The starting design is an antibody Fv, modelled with both chains resting against a bacterial SmpA/OmlA domain lipoprotein.

Target: MKRLLMALPLVFIVGCSGFATKTEGTKIKKESVLQIEPGTTTRQMIIDEFGEPSSVKTENGTEKMTYIFKEKKTPSYLGGLVENETRSKEETKTLEVTISDDVVRTFRFKSAEE

Starting design: VH: QVQLQESGPGLVKPSETLSLTCTVSGFPFKNPIIHWVRQAPGKGLEWLGVISNSGDSNYNTPFTSRLTISVDTSKNQFSLKLSSVTAADTAVYYCARELFSYLDHWGQGTLVTVSS VL: EIVLTQSPDFQSVTPKEKVTITCRASQSVDKSLHWYQQKPDQSPKLLIKHASKLESGIPSRFSGSGSGTDFTLTINSLEAEDAATYYCQQNDDGILTFGQGTKLEIK

Predicted complex (target, then binder):
Amino acid sequence: MKRLLMALPLVFIVGCSGFATKTEGTKIKKESVLQIEPGTTTRQMIIDEFGEPSSVKTENGTEKMTYIFKEKKTPSYLGGLVENETRSKEETKTLEVTISDDVVRTFRFKSAEE
Amino acid sequence: QVQLQESGPGLVKPSETLSLTCTVSGFPFKNPIIHWVRQAPGKGLEWLGVISNSGDSNYNTPFTSRLTISVDTSKNQFSLKLSSVTAADTAVYYCARELFSYLDHWGQGTLVTVSS
Amino acid sequence: EIVLTQSPDFQSVTPKEKVTITCRASQSVDKSLHWYQQKPDQSPKLLIKHASKLESGIPSRFSGSGSGTDFTLTINSLEAEDAATYYCQQNDDGILTFGQGTKLEIK
């Protein structure tokens, strides 16, 4: 892996002018996840807050709604004209919500990078 | 029924501390998040701060030096103290419950007048 | 701080007409923009959550739209009871701001 995005002096390695940001899915706010209360939060409240799920699976009368948000930041240079894909970083946030009788029973939230 | 009720003295002298209590009941959720919002006569809504049931709080920047918001979880009571008040602090003070990012329940409000 | 600017500040309208109120955010708030109605001498009441989701018990003549920075509250076929001040609100990681309000008067 090259630490050099441009054939320039090392002292200006951090000459990145910014990031090219690419997102997929709806942003999952951690503070909203912390407000989910099993036994109390309803299916409709989840949809109102987080939108339509990325996928829905039903198993034995229990519905699992999965929300996936991905954000990829790629270093860019020269006002965004040049991008270094080998140094890109991707963060994935996943919220899984298990629902029975229109009420949340369990939920799981995880955040992974790279 | 979800209910929020503000209480406290309606008249406060300049330079003293304004102290209010919000009593919360009827929530199906165990961990309420409570905001304080005020409205000067004839003016718009002004956010003061927020506190969670765990005691985590945020204050609106102009108030950070004068404002304290606290919670007594055993009584479901949320308190506001605003020190060194002036006539500009005359307002109706509301407490309101946050659900996710919006305020779905509001107290009736209490008028606090700062006057000599 | 995210500043919310409403337009207009004041509007006087005849019953049965359509009313449009706008809210512009200084930065993107995605769909985390909420609308409140405050009738004279009453507490604010939630009307619209997440830009477009009608709160339970609110008449269907109210609707909301928008995402990012530009949002609209619409009242179709205005009724006399809709005379109130309307506020938009955003929540940025526990820090709230309100628009300055739009006062709606019925002729």

H: and L: mark heavy and light chain residues, numbered sequentially along each chain; target residues have no prefix. Nobody measured binding here: every structure and outcome is a computed prediction.

H:F29 and H:F100 lay their rings on the target around M45, while H:K30 and H:N31 form backbone hydrogen bonds to E37. L:K49 pairs with D48, L:H50 meets D48 and E49, and L:S32 hydrogen bonds to K29. Each step modifies the incumbent, the best design so far.

Problem: Neither L:D30 nor L:G94 keeps steady contact with the target. Would L:D30->W + L:G94->N hurt predicted binding?

Solution: No, it is predicted to help, and both swaps join the incumbent. L:W30 lies against T23, T26, K27 and F69, L:N94 grazes E31, and L:S32 loses its bond to K29. The broad indole probably buries surface that aspartate could not, though either swap may contribute.

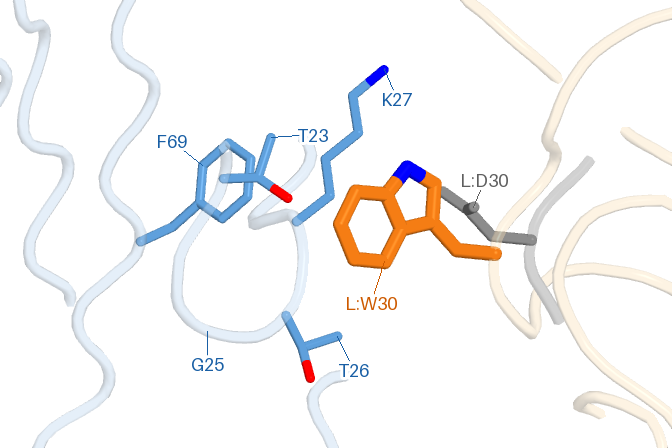
L:D30->W beside T23, T26, K27 and F69, with the old side chain gray, the new one orange and target residues blue. Here and below, any dashes link polar atoms that lie close in one sampled model; some don't hold up in repeat predictions, and the text doesn't count them.

Problem: H:F29 rests on E37, T40 and M45, and L:W30 covers the patch around K27. Claim: H:F29->Y + L:W30->D leaves predicted binding about equal. True or false?

Solution: False; predicted binding is far worse. No reliable pose emerges, perhaps because two aromatic contacts are disturbed at once.

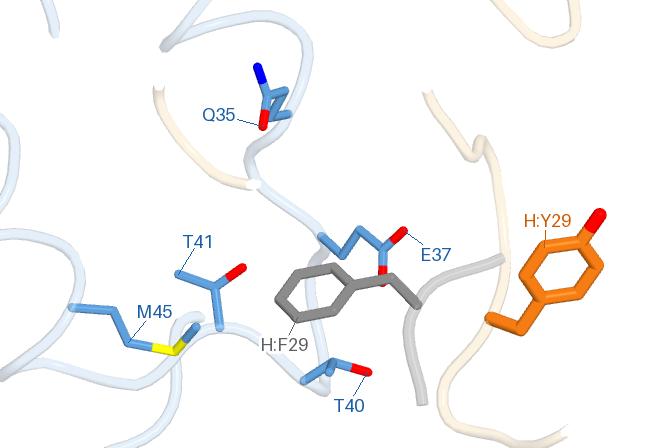
H:F29->Y beside E37, T40 and M45.

Problem: L:N91 has a backbone hydrogen bond to K29, and L:D92 a salt bridge to K27. With L:N91->Q + L:D92->L, is the binder predicted to become less sticky?

Solution: Yes, less sticky in the model. L:Q91 loses contact and L:L92 leans on K29. New hydrogen bonds to K29 from H:S101 and L:S32 apparently cannot repay the lost polar pairings.

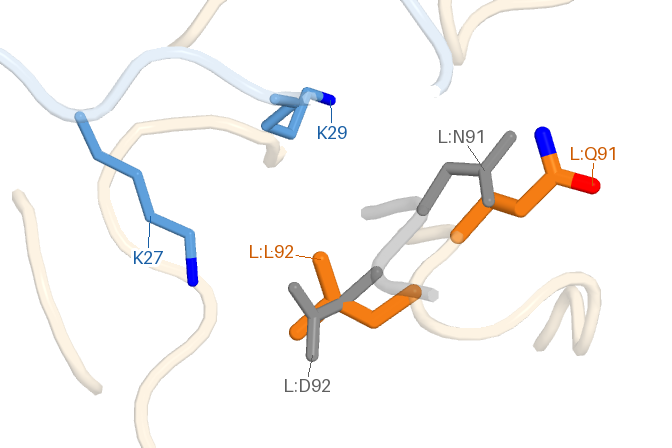
L:N91->Q + L:D92->L beside K27 and K29.

Problem: H:P28 skims E37 and T40, while L:W30 sits against T23, T26, K27 and F69. Would H:P28->R + L:W30->G hurt modelled binding?

Solution: Yes, it's predicted to hurt badly, leaving no trustworthy pose. Glycine has no side chain to replace the indole, a plausible cause, though arginine may also unsettle the heavy chain loop.

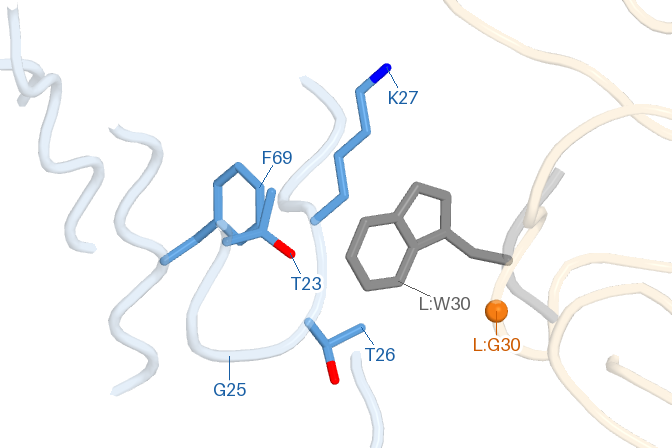
L:W30->G beside T23, T26, K27 and F69.

Problem: H:F29 touches E37, T40 and M45. Claim: H:F29->Y alone is predicted to bind about as well as the incumbent. True or false?

Solution: False; it is predicted to bind worse. Tyrosine touches the same residues, so the contacts don't explain the loss; its hydroxyl may be costly to bury. The steeper drop when L:W30->D accompanied it suggests that the tryptophan matters too.

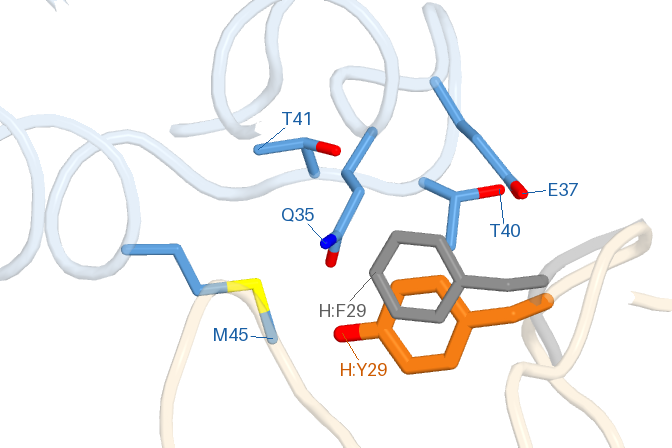
H:F29->Y among Q35, E37, T40, T41 and M45.

Problem: L:H50 hydrogen bonds to E49 and the backbone of D48, and L:D92 pairs with K27. Does L:H50->S + L:D92->K make the modelled binder less sticky?

Solution: Yes, it is predicted to be far less sticky, and its placement becomes uncertain. Serine is probably too short to keep histidine's bonds, and lysine would face a like charge in K27. Either could be responsible.

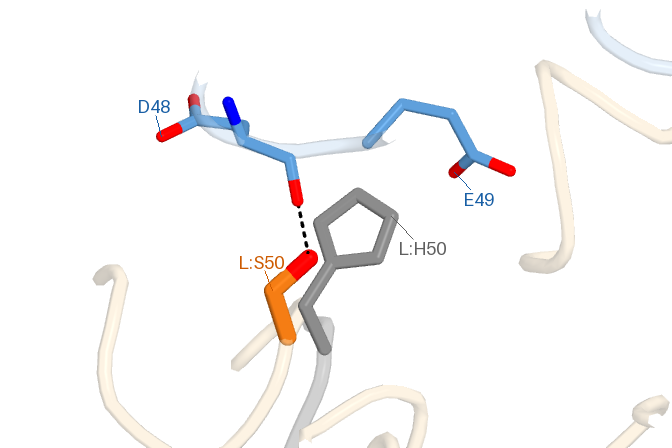
L:H50->S beside D48 and E49.

Problem: H:E98, in the third heavy chain binding loop (CDR-H3), hydrogen bonds to Q35. Would H:E98->L hurt predicted binding?

Solution: No, it is expected to help, actually, and becomes the incumbent. Leucine only brushes Q35, but L:S32 regains its bond to K29 and L:K53 settles against D48. Shedding a negative charge near an acidic surface may be worth more than the hydrogen bond.

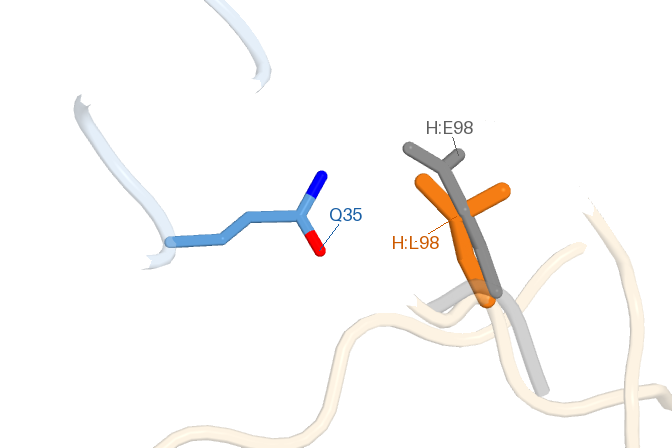
H:E98->L beside Q35.

Problem: H:L99 just reaches Q35, and L:K31 has no steady target partner. Claim: H:L99->F + L:K31->R leaves predicted binding about equal. True or false?

Solution: False; predicted binding improves, and both swaps are kept. H:F99 presses on M45, H:S101 gains a hydrogen bond to E49, and the L:D92 salt bridge to K27, which had lapsed, returns. L:R31 still has no partner, so the ring against methionine is the likelier cause, though it was not tested alone.

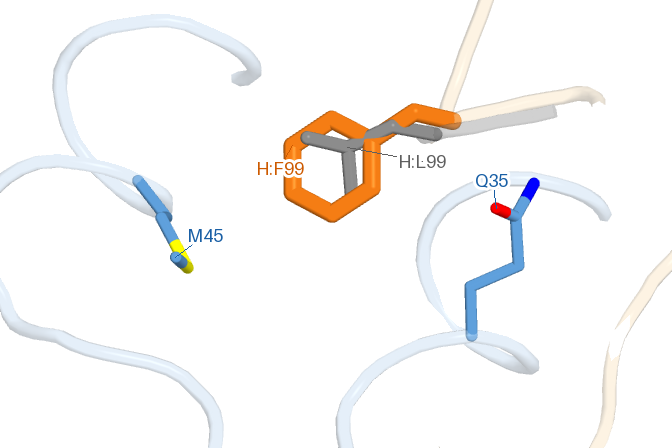
H:L99->F beside Q35 and M45.

Problem: H:S57, in CDR-H2, makes no lasting target contact. With H:S57->T, is the binder predicted to become less sticky?

Solution: No, about equally sticky in the model, so the incumbent stays. Threonine also sits clear of the target, presumably leaving its extra methyl nothing to touch.

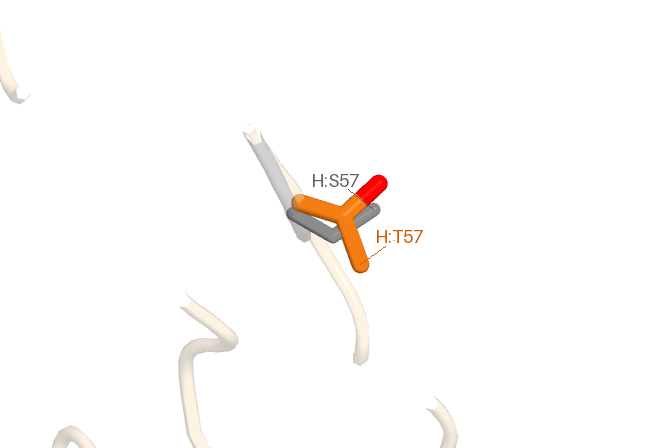
H:S57->T, with no target residue near enough to draw.

Problem: H:N31 now hydrogen bonds to E37 through both backbone and side chain. Would H:N31->K hurt predicted binding?

Solution: No, the model shows no real effect, and asparagine stays. Lysine only grazes E37; attraction between their charges might offset the lost bonds.

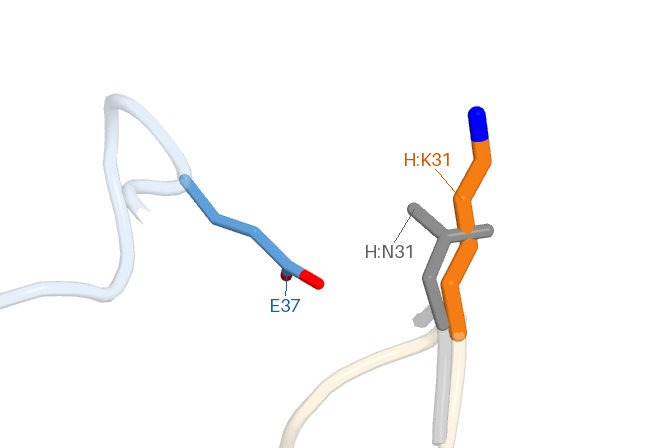
H:N31->K beside E37.

Problem: H:F100 nestles against S32, Q35, I36 and E49, with a backbone bond to Q35, and H:S101 bonds to E49. Claim: H:F100->H + H:S101->Y leaves predicted binding about equal. True or false?

Solution: False; the variant is predicted to bind far worse and finds no convincing pose. A smaller, polar ring may fill phenylalanine's place poorly, while tyrosine may crowd a spot that suits serine.

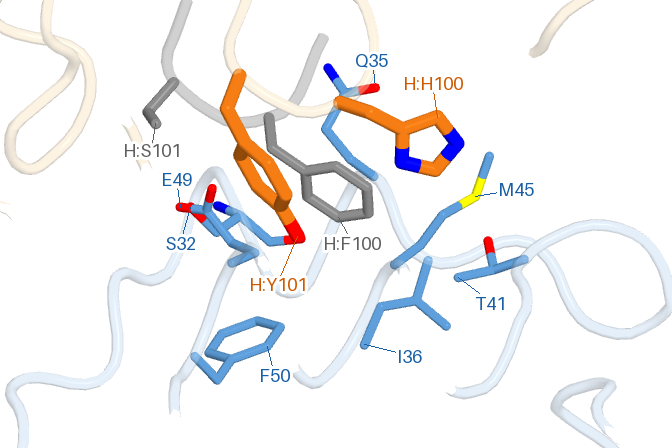
H:F100->H + H:S101->Y beside S32, Q35, I36 and E49.

Problem: H:L98 brushes Q35, and H:F99 rests on M45. Does H:L98->V + H:F99->Y make the modelled binder less sticky?

Solution: Yes, far less sticky, by prediction. H:V98 still brushes Q35, H:Y99 keeps M45 and hydrogen bonds to T41, and L:W30 reaches G51. However, H:F29 loses E37, T40 and T41. The new hydroxyl may displace that ring, although valine's share is unknown.

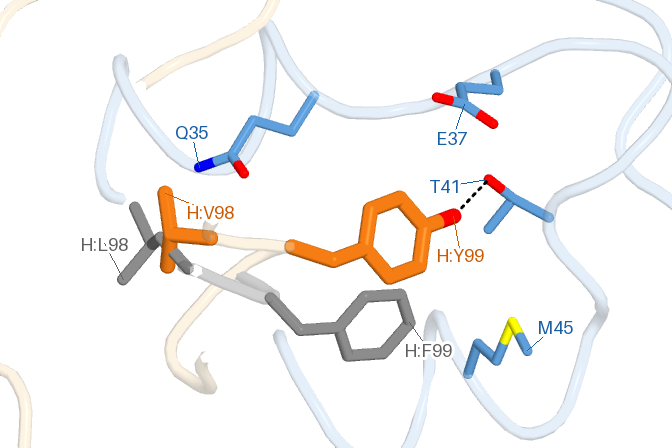
H:L98->V + H:F99->Y beside Q35, E37, T41 and M45.

Problem: H:N31 holds E37 by hydrogen bonds. Would H:N31->H hurt predicted binding?

Solution: No, little change is predicted, and the incumbent stands. Like lysine, histidine only skims E37. Since it is mostly neutral, the simpler reading of both swaps is that these hydrogen bonds add little.

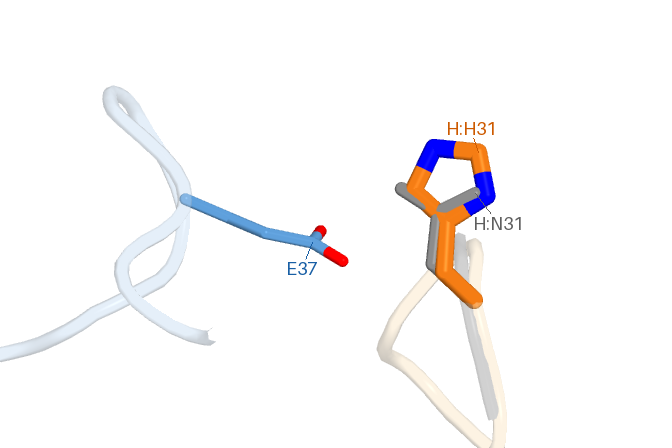
H:N31->H beside E37.

Problem: H:F29 covers E37, T40, T41 and M45, while H:L98 lightly touches Q35. Claim: H:F29->M + H:L98->H leaves predicted binding about equal. True or false?

Solution: False; computed binding is much worse, with no dependable pose. Flexible methionine may be a poor substitute for a flat ring, and histidine returns polarity to a position where leucine beat glutamate. Their effects cannot be separated.

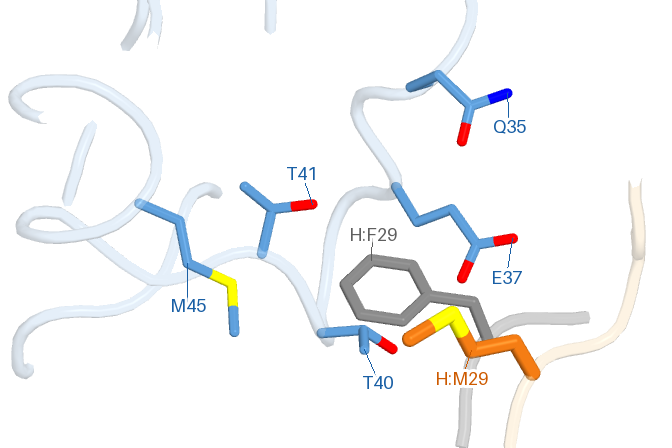
H:F29->M beside E37, T40, T41 and M45.

Problem: H:S101 hydrogen bonds to the acidic E49. With H:S101->K, is the binder predicted to become less sticky?

Solution: Yes, far less sticky in the model, which can no longer place it reliably. Despite its complementary charge, lysine is probably too long for this space.

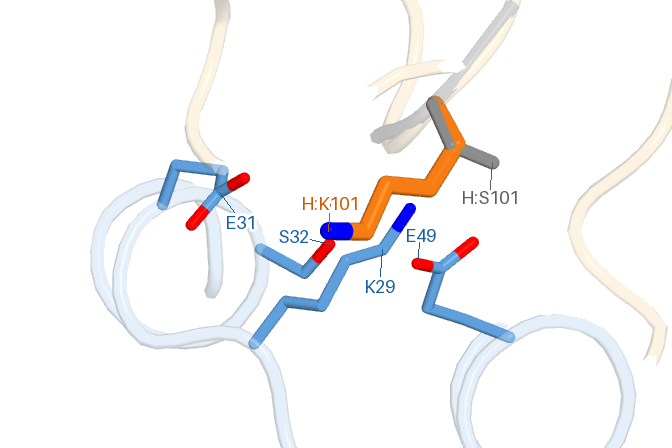
H:S101->K, laid onto the earlier design's pose, beside K29, E31, S32 and E49.

Problem: L:W30 now lies on T26, K27 and F69. Would L:W30->Y hurt predicted binding?

Solution: No, it is predicted to make little difference, so tryptophan stays. Tyrosine keeps T26 and K27 but loses F69, suggesting that a ring over the first two is enough.

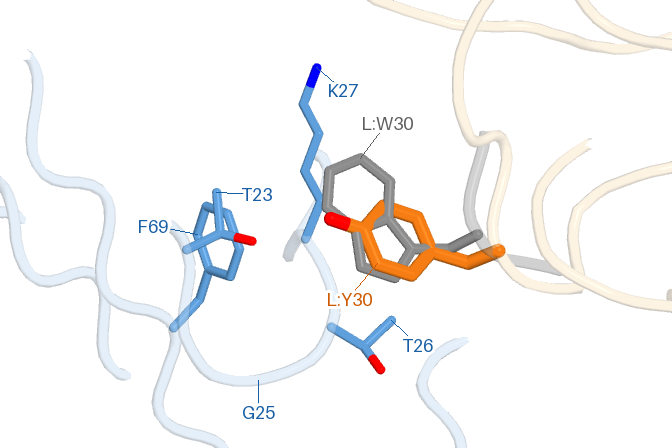
L:W30->Y beside T26, K27 and F69.

The best design overall carries L:D30->W + L:G94->N + H:E98->L + H:L99->F + L:K31->R. It is predicted to bind far better than the start, with a confidently modelled interface.

Final design: VH: QVQLQESGPGLVKPSETLSLTCTVSGFPFKNPIIHWVRQAPGKGLEWLGVISNSGDSNYNTPFTSRLTISVDTSKNQFSLKLSSVTAADTAVYYCARLFFSYLDHWGQGTLVTVSS VL: EIVLTQSPDFQSVTPKEKVTITCRASQSVWRSLHWYQQKPDQSPKLLIKHASKLESGIPSRFSGSGSGTDFTLTINSLEAEDAATYYCQQNDDNILTFGQGTKLEIK

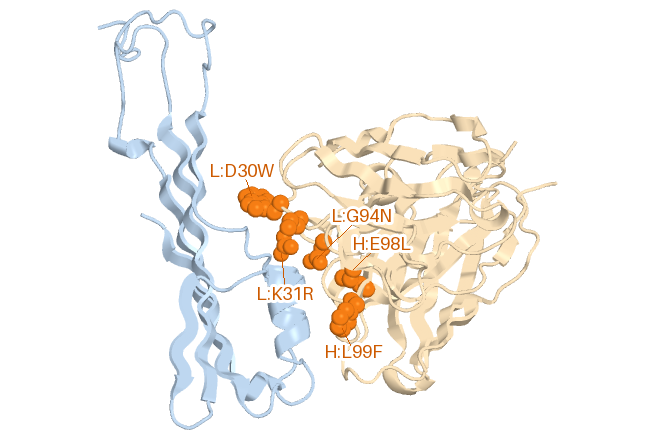
The whole final complex, with the target pale blue, the binder pale orange and side chains that differ from the start as orange spheres.

Against this target, the predictions favor well-seated aromatic rings: phenylalanine at H:29 and H:99 around M45, phenylalanine at H:100 against Q35 and I36, and tryptophan or tyrosine at L:30 over T26 and K27. They prefer leucine to glutamate at H:98, and a small serine at H:101 beside E49. Keeping L:H50 against D48 and E49, and L:D92 paired with K27, also looks useful, though the evidence for these, as for H:99 and H:100, comes from paired swaps.

H:31 and H:57 tolerate the swaps tried. Elsewhere, the predictions warn against removing the ring at L:30, putting bulk at H:101, and adding a hydroxyl at H:29 or possibly H:99. A new hydrogen bond or an opposite charge seems a poor trade here if it disturbs the packing.